# Swapping side chains in a minibinder for a DUF4157 protein

The target is a DUF4157 domain-containing protein from a Chitinophagaceae bacterium.

Target sequence: MKVRIKEKSIFAKLAAYNLKAQKMALVIGKTIHLHNATREEFLSNKKWVRHEITHVKQYQQKGFIRFILSYLMETFNMSYEFNRYELEAIKNERILDDVEFVD

Starting binder sequence: NVNFADYEDDFKSFARRFVRLMKAGLAAGLIDLSLDEILDVLEAEATRFLDENPQRGLSDDEKAEFARILVRAVRERWEREERQ

Predicted structure:
Amino acid sequence: MKVRIKEKSIFAKLAAYNLKAQKMALVIGKTIHLHNATREEFLSNKKWVRHEITHVKQYQQKGFIRFILSYLMETFNMSYEFNRYELEAIKNERILDDVEFVD
Amino acid sequence: NVNFADYEDDFKSFARRFVRLMKAGLAAGLIDLSLDEILDVLEAEATRFLDENPQRGLSDDEKAEFARILVRAVRERWEREERQ
């Protein structure tokens, strides 16, 4: 698993400000955002690394389930049926361009 | 006005395929979640999926019922396979 570290992140800085913390690590996707800590300082603290890697994995696992759900909903007959009604209405929005209204 | 009872076989088919793919993801190390955690995420993601498609014609109550039925079907299938 590839994980990036971004030092001096404004996102981690804002989180630190809101939580009144001097040091902050904030996970967004596969990037661990650091405030007031260097890459070397973070990586040397194995408990902190394992904590943040847990959040990266949680973020990925949610994405896996979201992908599988979306895939199965495409083939799920109910999704097809109520999608079909909406797609037909959208298609018909374009057809009305040929309508002329007279006084 | 959707009658979810008319889609019972579709919910069962979804559940069978979802359970199979989740167990494959667990075996491949792509997820590391308990069944209850998987179902919590599934319910939230199903609700999000239906909310992101407001033109699908389901009311909020129907969206919630859909998600509950989906979760129940997956749990029942998973527990049945654990007994085999």

All structures and outcomes here are computed predictions, plausible but unconfirmed by measurement.

## Histidine in place of Phe66

What does histidine do in place of Phe66, in the binder's third helix?

The variant is predicted to bind worse than the starting design, which remains the template, the design on which swaps are made. Phe66 rests against the target's Met73 and Phe76, whereas with histidine the model cannot place the binder reliably. A smaller, more polar ring probably suits these oily neighbours poorly.

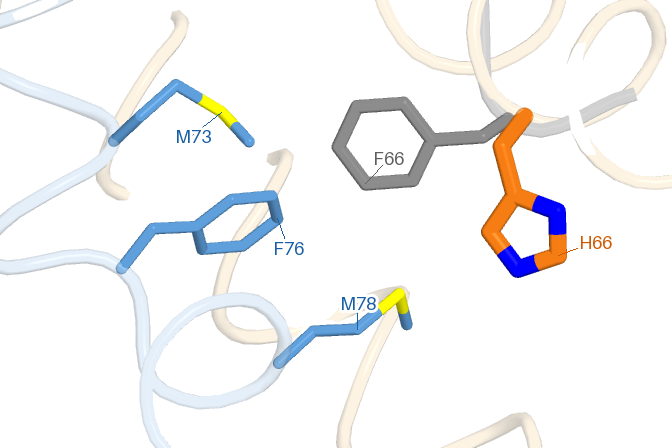
Histidine (orange) in place of Phe66 (gray), laid onto the earlier pose, with target Met73, Phe76 and Met78 (blue). Only one of the repeated predictions is pictured each time, with dashes for its possible hydrogen bonds; some don't hold up in repeat predictions, and the text doesn't count them.

## Tyrosine in place of Phe49

How does the binder fare with tyrosine in place of Phe49, in its second helix?

It is predicted to bind far better and becomes the template. Phe49 lies against the target's Ser70 and Met73. Tyrosine keeps those contacts, reaches target Leu69 and hydrogen-bonds to target Glu74. The added hydroxyl plausibly explains the gain, supplying a polar partner without sacrificing the ring, although contacts also shift along the binder's first helix.

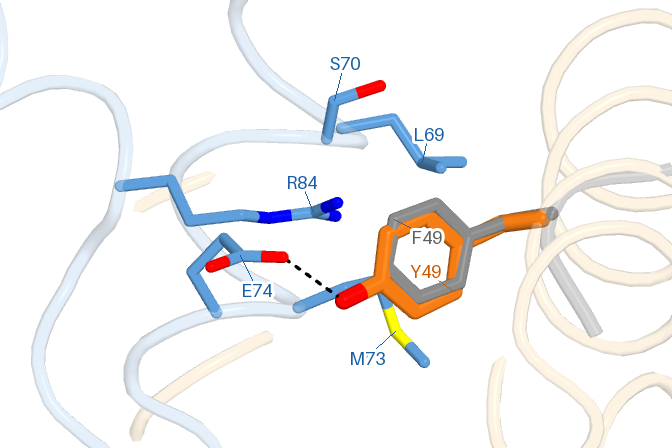
Tyrosine in place of Phe49, the old binder laid onto the new pose, with target Leu69, Ser70, Met73 and Glu74.

## Threonine in place of Ala24, leucine in place of Tyr49

What follows from threonine in place of the binder's first-helix Ala24, together with leucine in place of Tyr49?

By the model, binding becomes far less likely. In the template, Ala24 touches the target's Phe11 and Ile28, and Tyr49 bonds to target Glu74; the variant has no dependable pose. Leucine lacks both ring and hydroxyl, and branched threonine may fit the helix poorly, but their effects cannot be separated here.

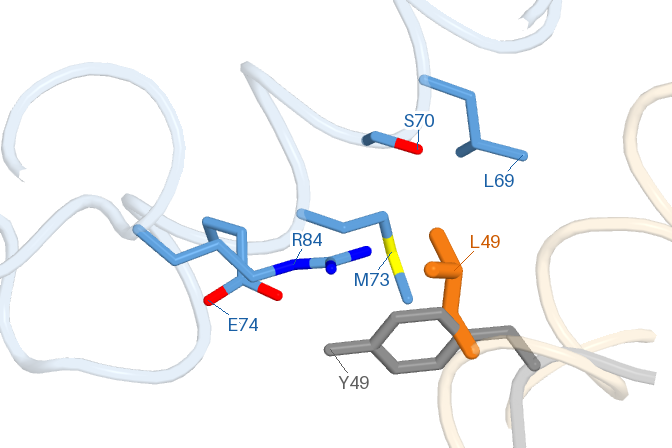
Leucine in place of Tyr49, with target Leu69, Ser70, Met73 and Glu74.

## Arginine in place of Phe66

What if the binder carries arginine in place of Phe66?

This variant is predicted to bind far worse than the template. Phe66 sits among the target's Met73, Phe76 and Met78, but the pose shifts and arginine lies against target Phe82 and Leu87 instead. The original hydrophobic patch seems a poor home for a charge.

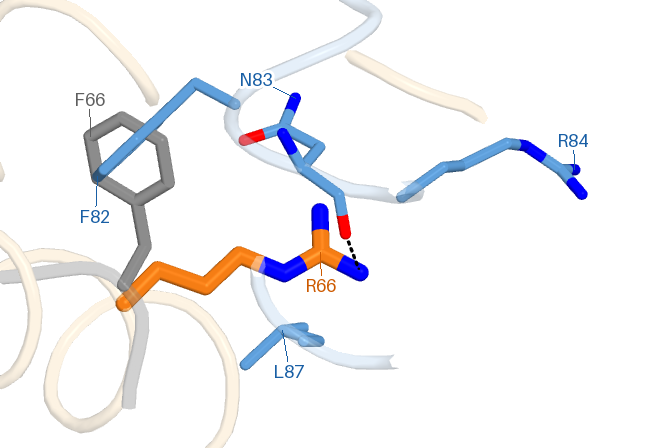
Arginine in place of Phe66, the old binder laid onto the new pose, with target Phe82, Asn83, Arg84 and Leu87.

## Isoleucine in place of Asp10, tryptophan in place of Leu21

How does the binder respond to isoleucine in place of Asp10 and tryptophan in place of Leu21, both in its first helix?

It is much less likely to bind, by the model. Asp10 meets the target's Phe76 and Asn77, and Leu21 meets target Ile28 and Ile68, but after the swaps no convincing arrangement emerges. Tryptophan may be too bulky, or the lost acid may matter; this pairing cannot tell which.

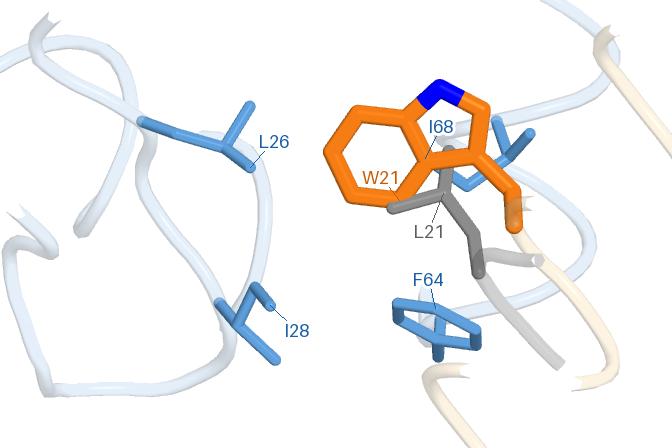
Tryptophan in place of Leu21, with target Leu26, Ile28, Phe64 and Ile68.

## Phenylalanine in place of Leu42

What comes of phenylalanine in place of Leu42, in the binder's second helix?

Predicted binding is about the same, so the template stays. Either side chain leans on the target's Leu69. Elsewhere, the binder's Ala46 and Leu50 gain contacts while its Tyr7 and Asp10 lose some. There appears to be room for a ring, but no clear reward.

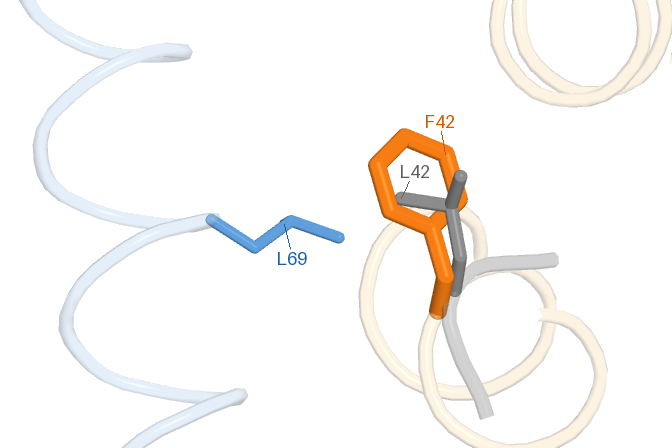
Phenylalanine in place of Leu42, with target Leu69.

## Asparagine in place of Phe18

What happens with asparagine in place of Phe18, in the binder's first helix?

The variant is predicted to bind much worse. Phe18 covers Ile65, Ile68 and Leu72 along one face of a target helix, and with asparagine the binder's position becomes uncertain. A short polar amide presumably cannot stand in for a broad ring on this greasy surface.

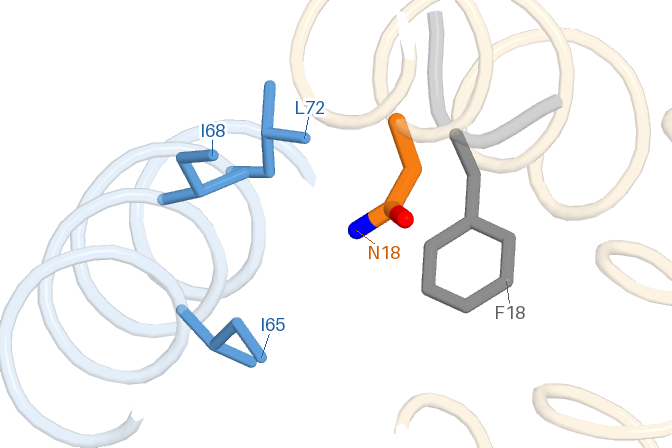
Asparagine in place of Phe18, with target Ile65, Ile68 and Leu72.

## Leucine in place of Glu45

How does leucine serve in place of Glu45, in the binder's second helix?

The model makes this variant far less likely to bind. Glu45 lies along the target's Arg66 and Leu69 and forms a salt bridge with that arginine. Leucine yields no trustworthy pose, probably because it offers packing but no complementary charge.

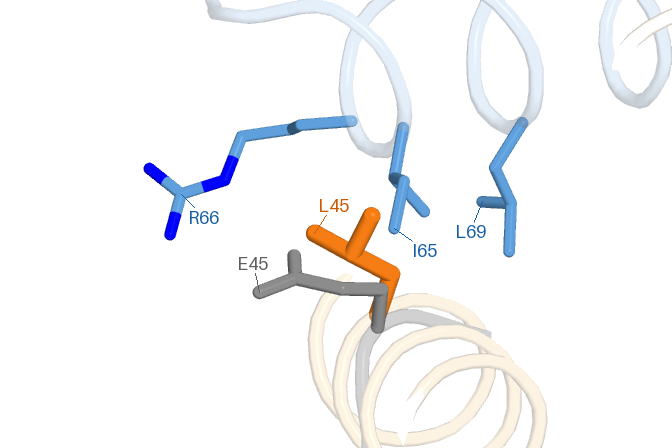
Leucine in place of Glu45, laid onto the earlier pose, with target Ile65, Arg66 and Leu69.

## Threonine in place of Tyr49

What is the effect of threonine in place of the binder's Tyr49?

Binding is predicted to be far worse. Tyr49 spans the target's Leu69, Ser70 and Met73 and bonds to its Glu74, while the variant settles nowhere with confidence. Threonine also has a hydroxyl, but is probably too short to deliver it or to cover the same surface.

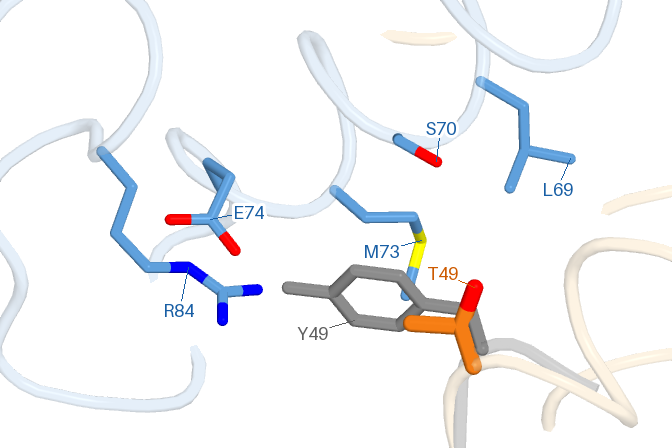
Threonine in place of Tyr49, laid onto the earlier pose, with target Leu69, Ser70, Met73 and Glu74.

## Methionine in place of Ile31

What about methionine in place of Ile31, in the loop after the binder's first helix?

The swap leaves the binder far less likely to bind, by the model. Both side chains touch the target's Phe64 and Ile65, so the local contacts do not explain the drop. Farther away, the binder's Tyr7, Asp10 and Arg20 lose contacts, while its Leu21 and Leu50 gain some.

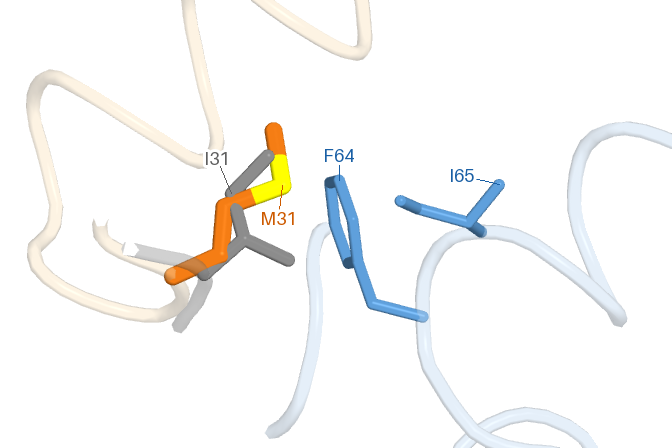
Methionine in place of Ile31, with target Phe64 and Ile65.

## Isoleucine in place of Asp10

What does isoleucine in place of the binder's Asp10 do on its own?

This variant is predicted to bind far worse, even without the tryptophan. Isoleucine still touches the target's Phe76 but loses its Asn77, and the binder's nearby Tyr7 parts from target Asn77 and Met78. An acidic or polar residue here may help seat the helix against this target loop.

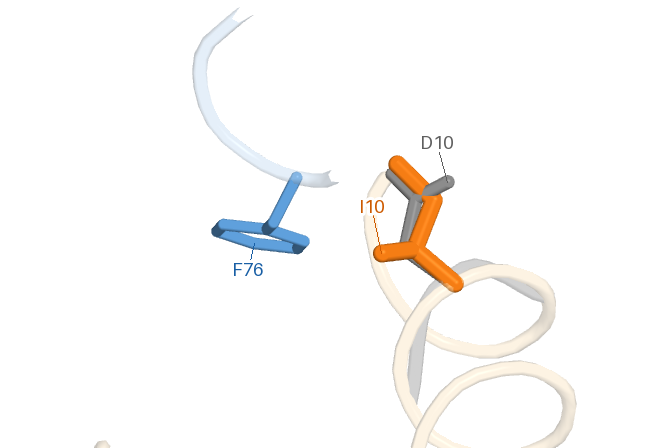
Isoleucine in place of Asp10, the old binder laid onto the new pose, with target Phe76.

## Threonine in place of Tyr7

How does threonine fare in place of Tyr7, early in the binder's first helix?

By the model, the variant is less likely to bind. Tyr7 reaches the target's Phe76, Asn77 and Met78, whereas threonine makes no lasting contact, and the binder's Leu58 also loses target Met78. The smaller side chain apparently cannot span the gap.

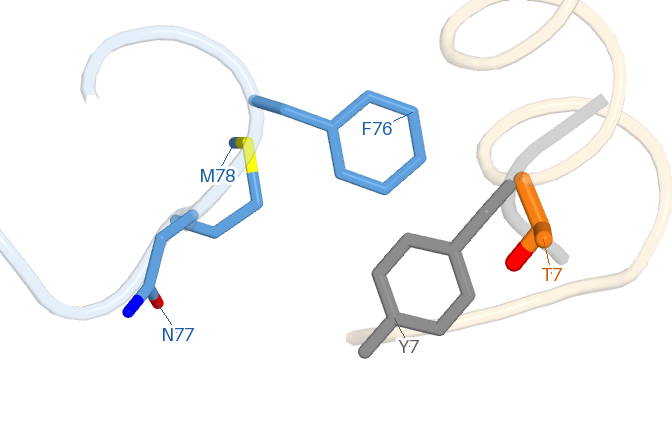
Threonine in place of Tyr7, with target Phe76, Asn77 and Met78.

## Histidine in place of Phe66, alongside Tyr49

With Tyr49 in the template, what does histidine do in place of the binder's Phe66?

The variant is predicted to bind far worse than this template. Phenylalanine's fit against the target's Met73, Phe76 and Met78 gives way to an uncertain pose. As with arginine, the likely trouble is polarity in a hydrophobic patch.

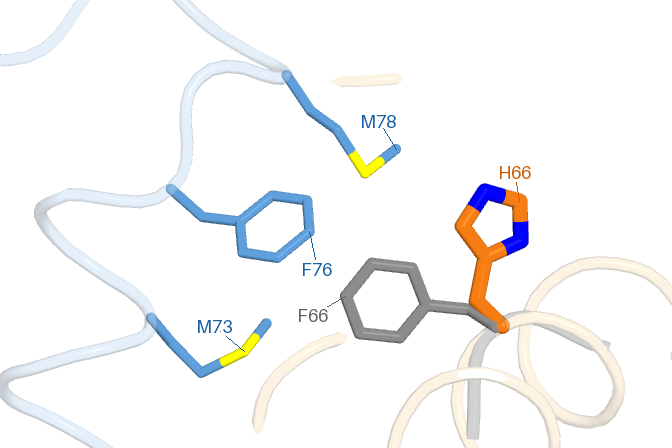
Histidine in place of Phe66, laid onto the earlier pose, with target Met73, Phe76 and Met78.

## Glutamate in place of Leu30, alanine in place of Leu42

What results from glutamate in place of the binder's loop residue Leu30, with alanine in place of its second-helix Leu42?

The variant is predicted to bind better, and both swaps enter the template. Glutamate keeps leucine's contacts with the target's Ile28 and Phe64, adds target Gly29 and hydrogen-bonds to the backbone of target Lys30. Where Leu42 presses on target Leu69, alanine only grazes that residue and target Ile65.

Among other shifts, the binder's Glu45 gains a salt bridge to target Lys62 and its Phe18 reaches target Leu69, while its Arg20 and Leu21 lose contacts. The new hydrogen bond may anchor the loop, and alanine may let the helices settle closer, but neither swap is tested alone.

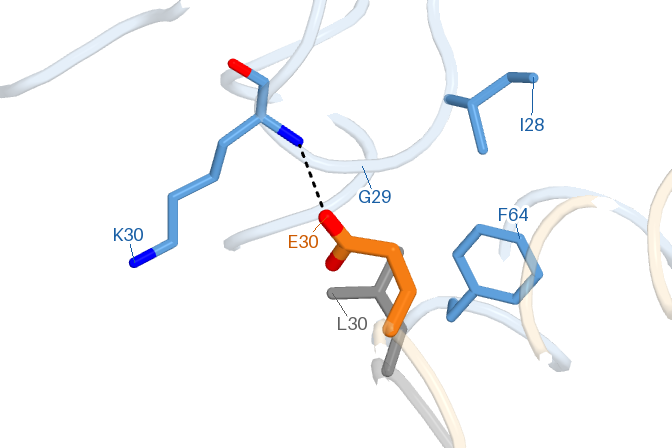
Glutamate in place of Leu30, with target Ile28, Gly29, Lys30 and Phe64.

## Leucine in place of Phe14

What happens with leucine in place of Phe14, in the binder's first helix?

The model finds binding about as likely as before, and the template keeps Phe14. Leucine holds on to the target's Leu72, Met73 and Phe76 but not its Leu69, and the binder's Glu45 loses a hydrogen bond to target Ser70. Hydrophobic bulk seems sufficient here, even without a ring.

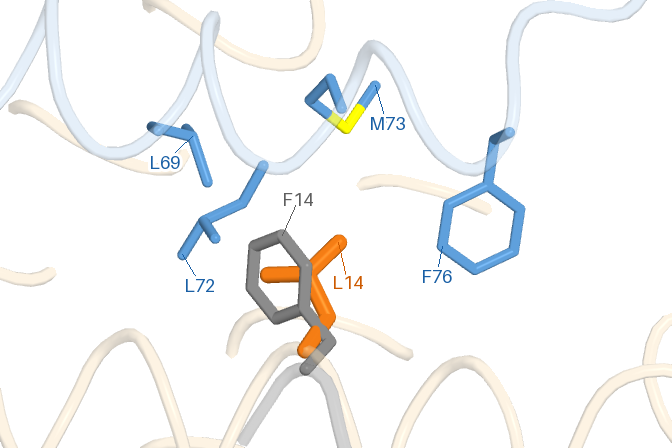
Leucine in place of Phe14, with target Leu69, Leu72, Met73 and Phe76.

## Methionine in place of Glu45

How does the binder respond to methionine in place of Glu45?

It is predicted to bind far worse. Glu45 now forms salt bridges with the target's Lys62 and Arg66 and a hydrogen bond with its Ser70; methionine leaves the binder without a reliable placement. Together with the leucine variant, this suggests that the charged tip matters and packing alone is not enough.

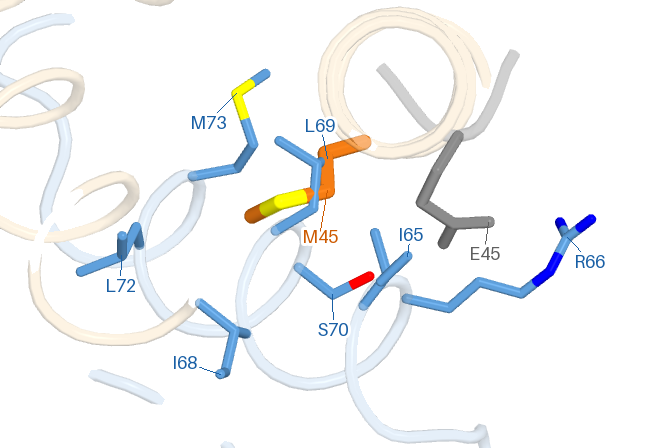
Methionine in place of Glu45, laid onto the earlier pose, with target residues including Arg66, Leu69 and Ser70.

## Glutamate in place of Asp10, alanine in place of Arg17

What comes of glutamate in place of Asp10 and alanine in place of Arg17, both in the binder's first helix?

Predicted binding is essentially unchanged, and neither swap is kept. Position 10 still touches the target's Phe76, and position 17 its Leu72. The binder's Arg20 and Leu21 regain contacts, while its Glu30 loses target Ile28. Keeping an acid at 10 may be what makes glutamate acceptable, and arginine's charge seems dispensable, at least in this pairing.

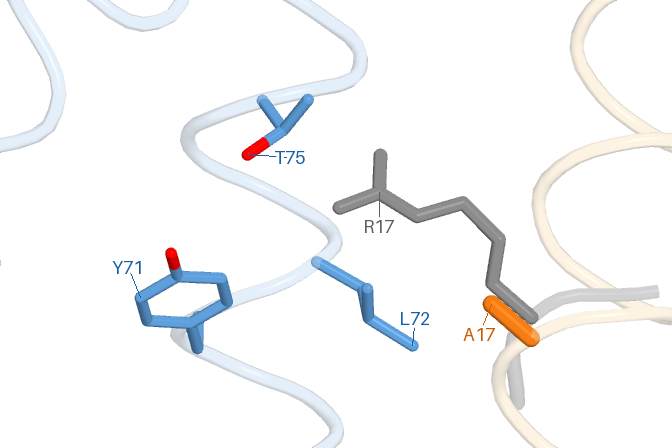
Alanine in place of Arg17, with target Tyr71, Leu72 and Thr75.

## What the predictions favor

The best design carries glutamate in place of Leu30, alanine in place of Leu42 and tyrosine in place of Phe49. It is predicted to bind far better than the start, with a confidently modelled interface.

Final binder sequence: NVNFADYEDDFKSFARRFVRLMKAGLAAGEIDLSLDEILDVAEAEATRYLDENPQRGLSDDEKAEFARILVRAVRERWEREERQ

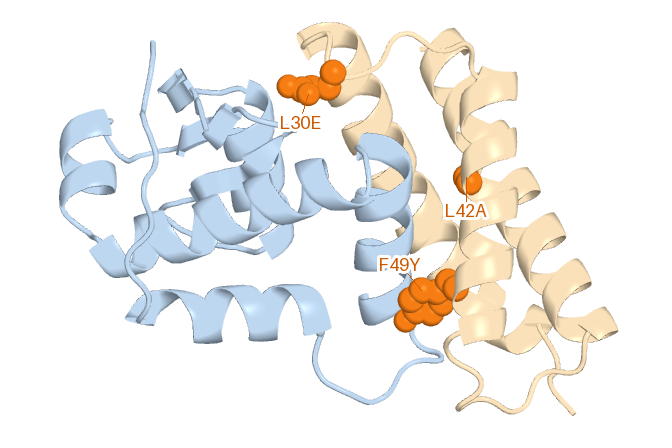
The whole final complex, with the target pale blue, the binder pale orange and the side chains that differ from the start as orange spheres.

The predictions favor a binder that covers the target's hydrophobic stripe, from Phe64 to Phe76, with nonpolar side chains. On the binder, that means phenylalanine at 18 and 66, phenylalanine or leucine at 14, and isoleucine rather than methionine at 31. Tyrosine at 7 is preferred to the shorter threonine.

Around that core, they favor well-placed polar groups on the binder: Tyr49 reaching target Glu74, Glu45 facing target Lys62 and Arg66, and an acid at position 10. The binder's Glu30, bonded to the backbone of target Lys30, is favored together with Ala42, at a position that accepts side chains of quite different sizes. By the model, the swaps to avoid put polar residues at binder positions 18 or 66, put hydrophobic ones at 10 or 45, or remove the ring at 49.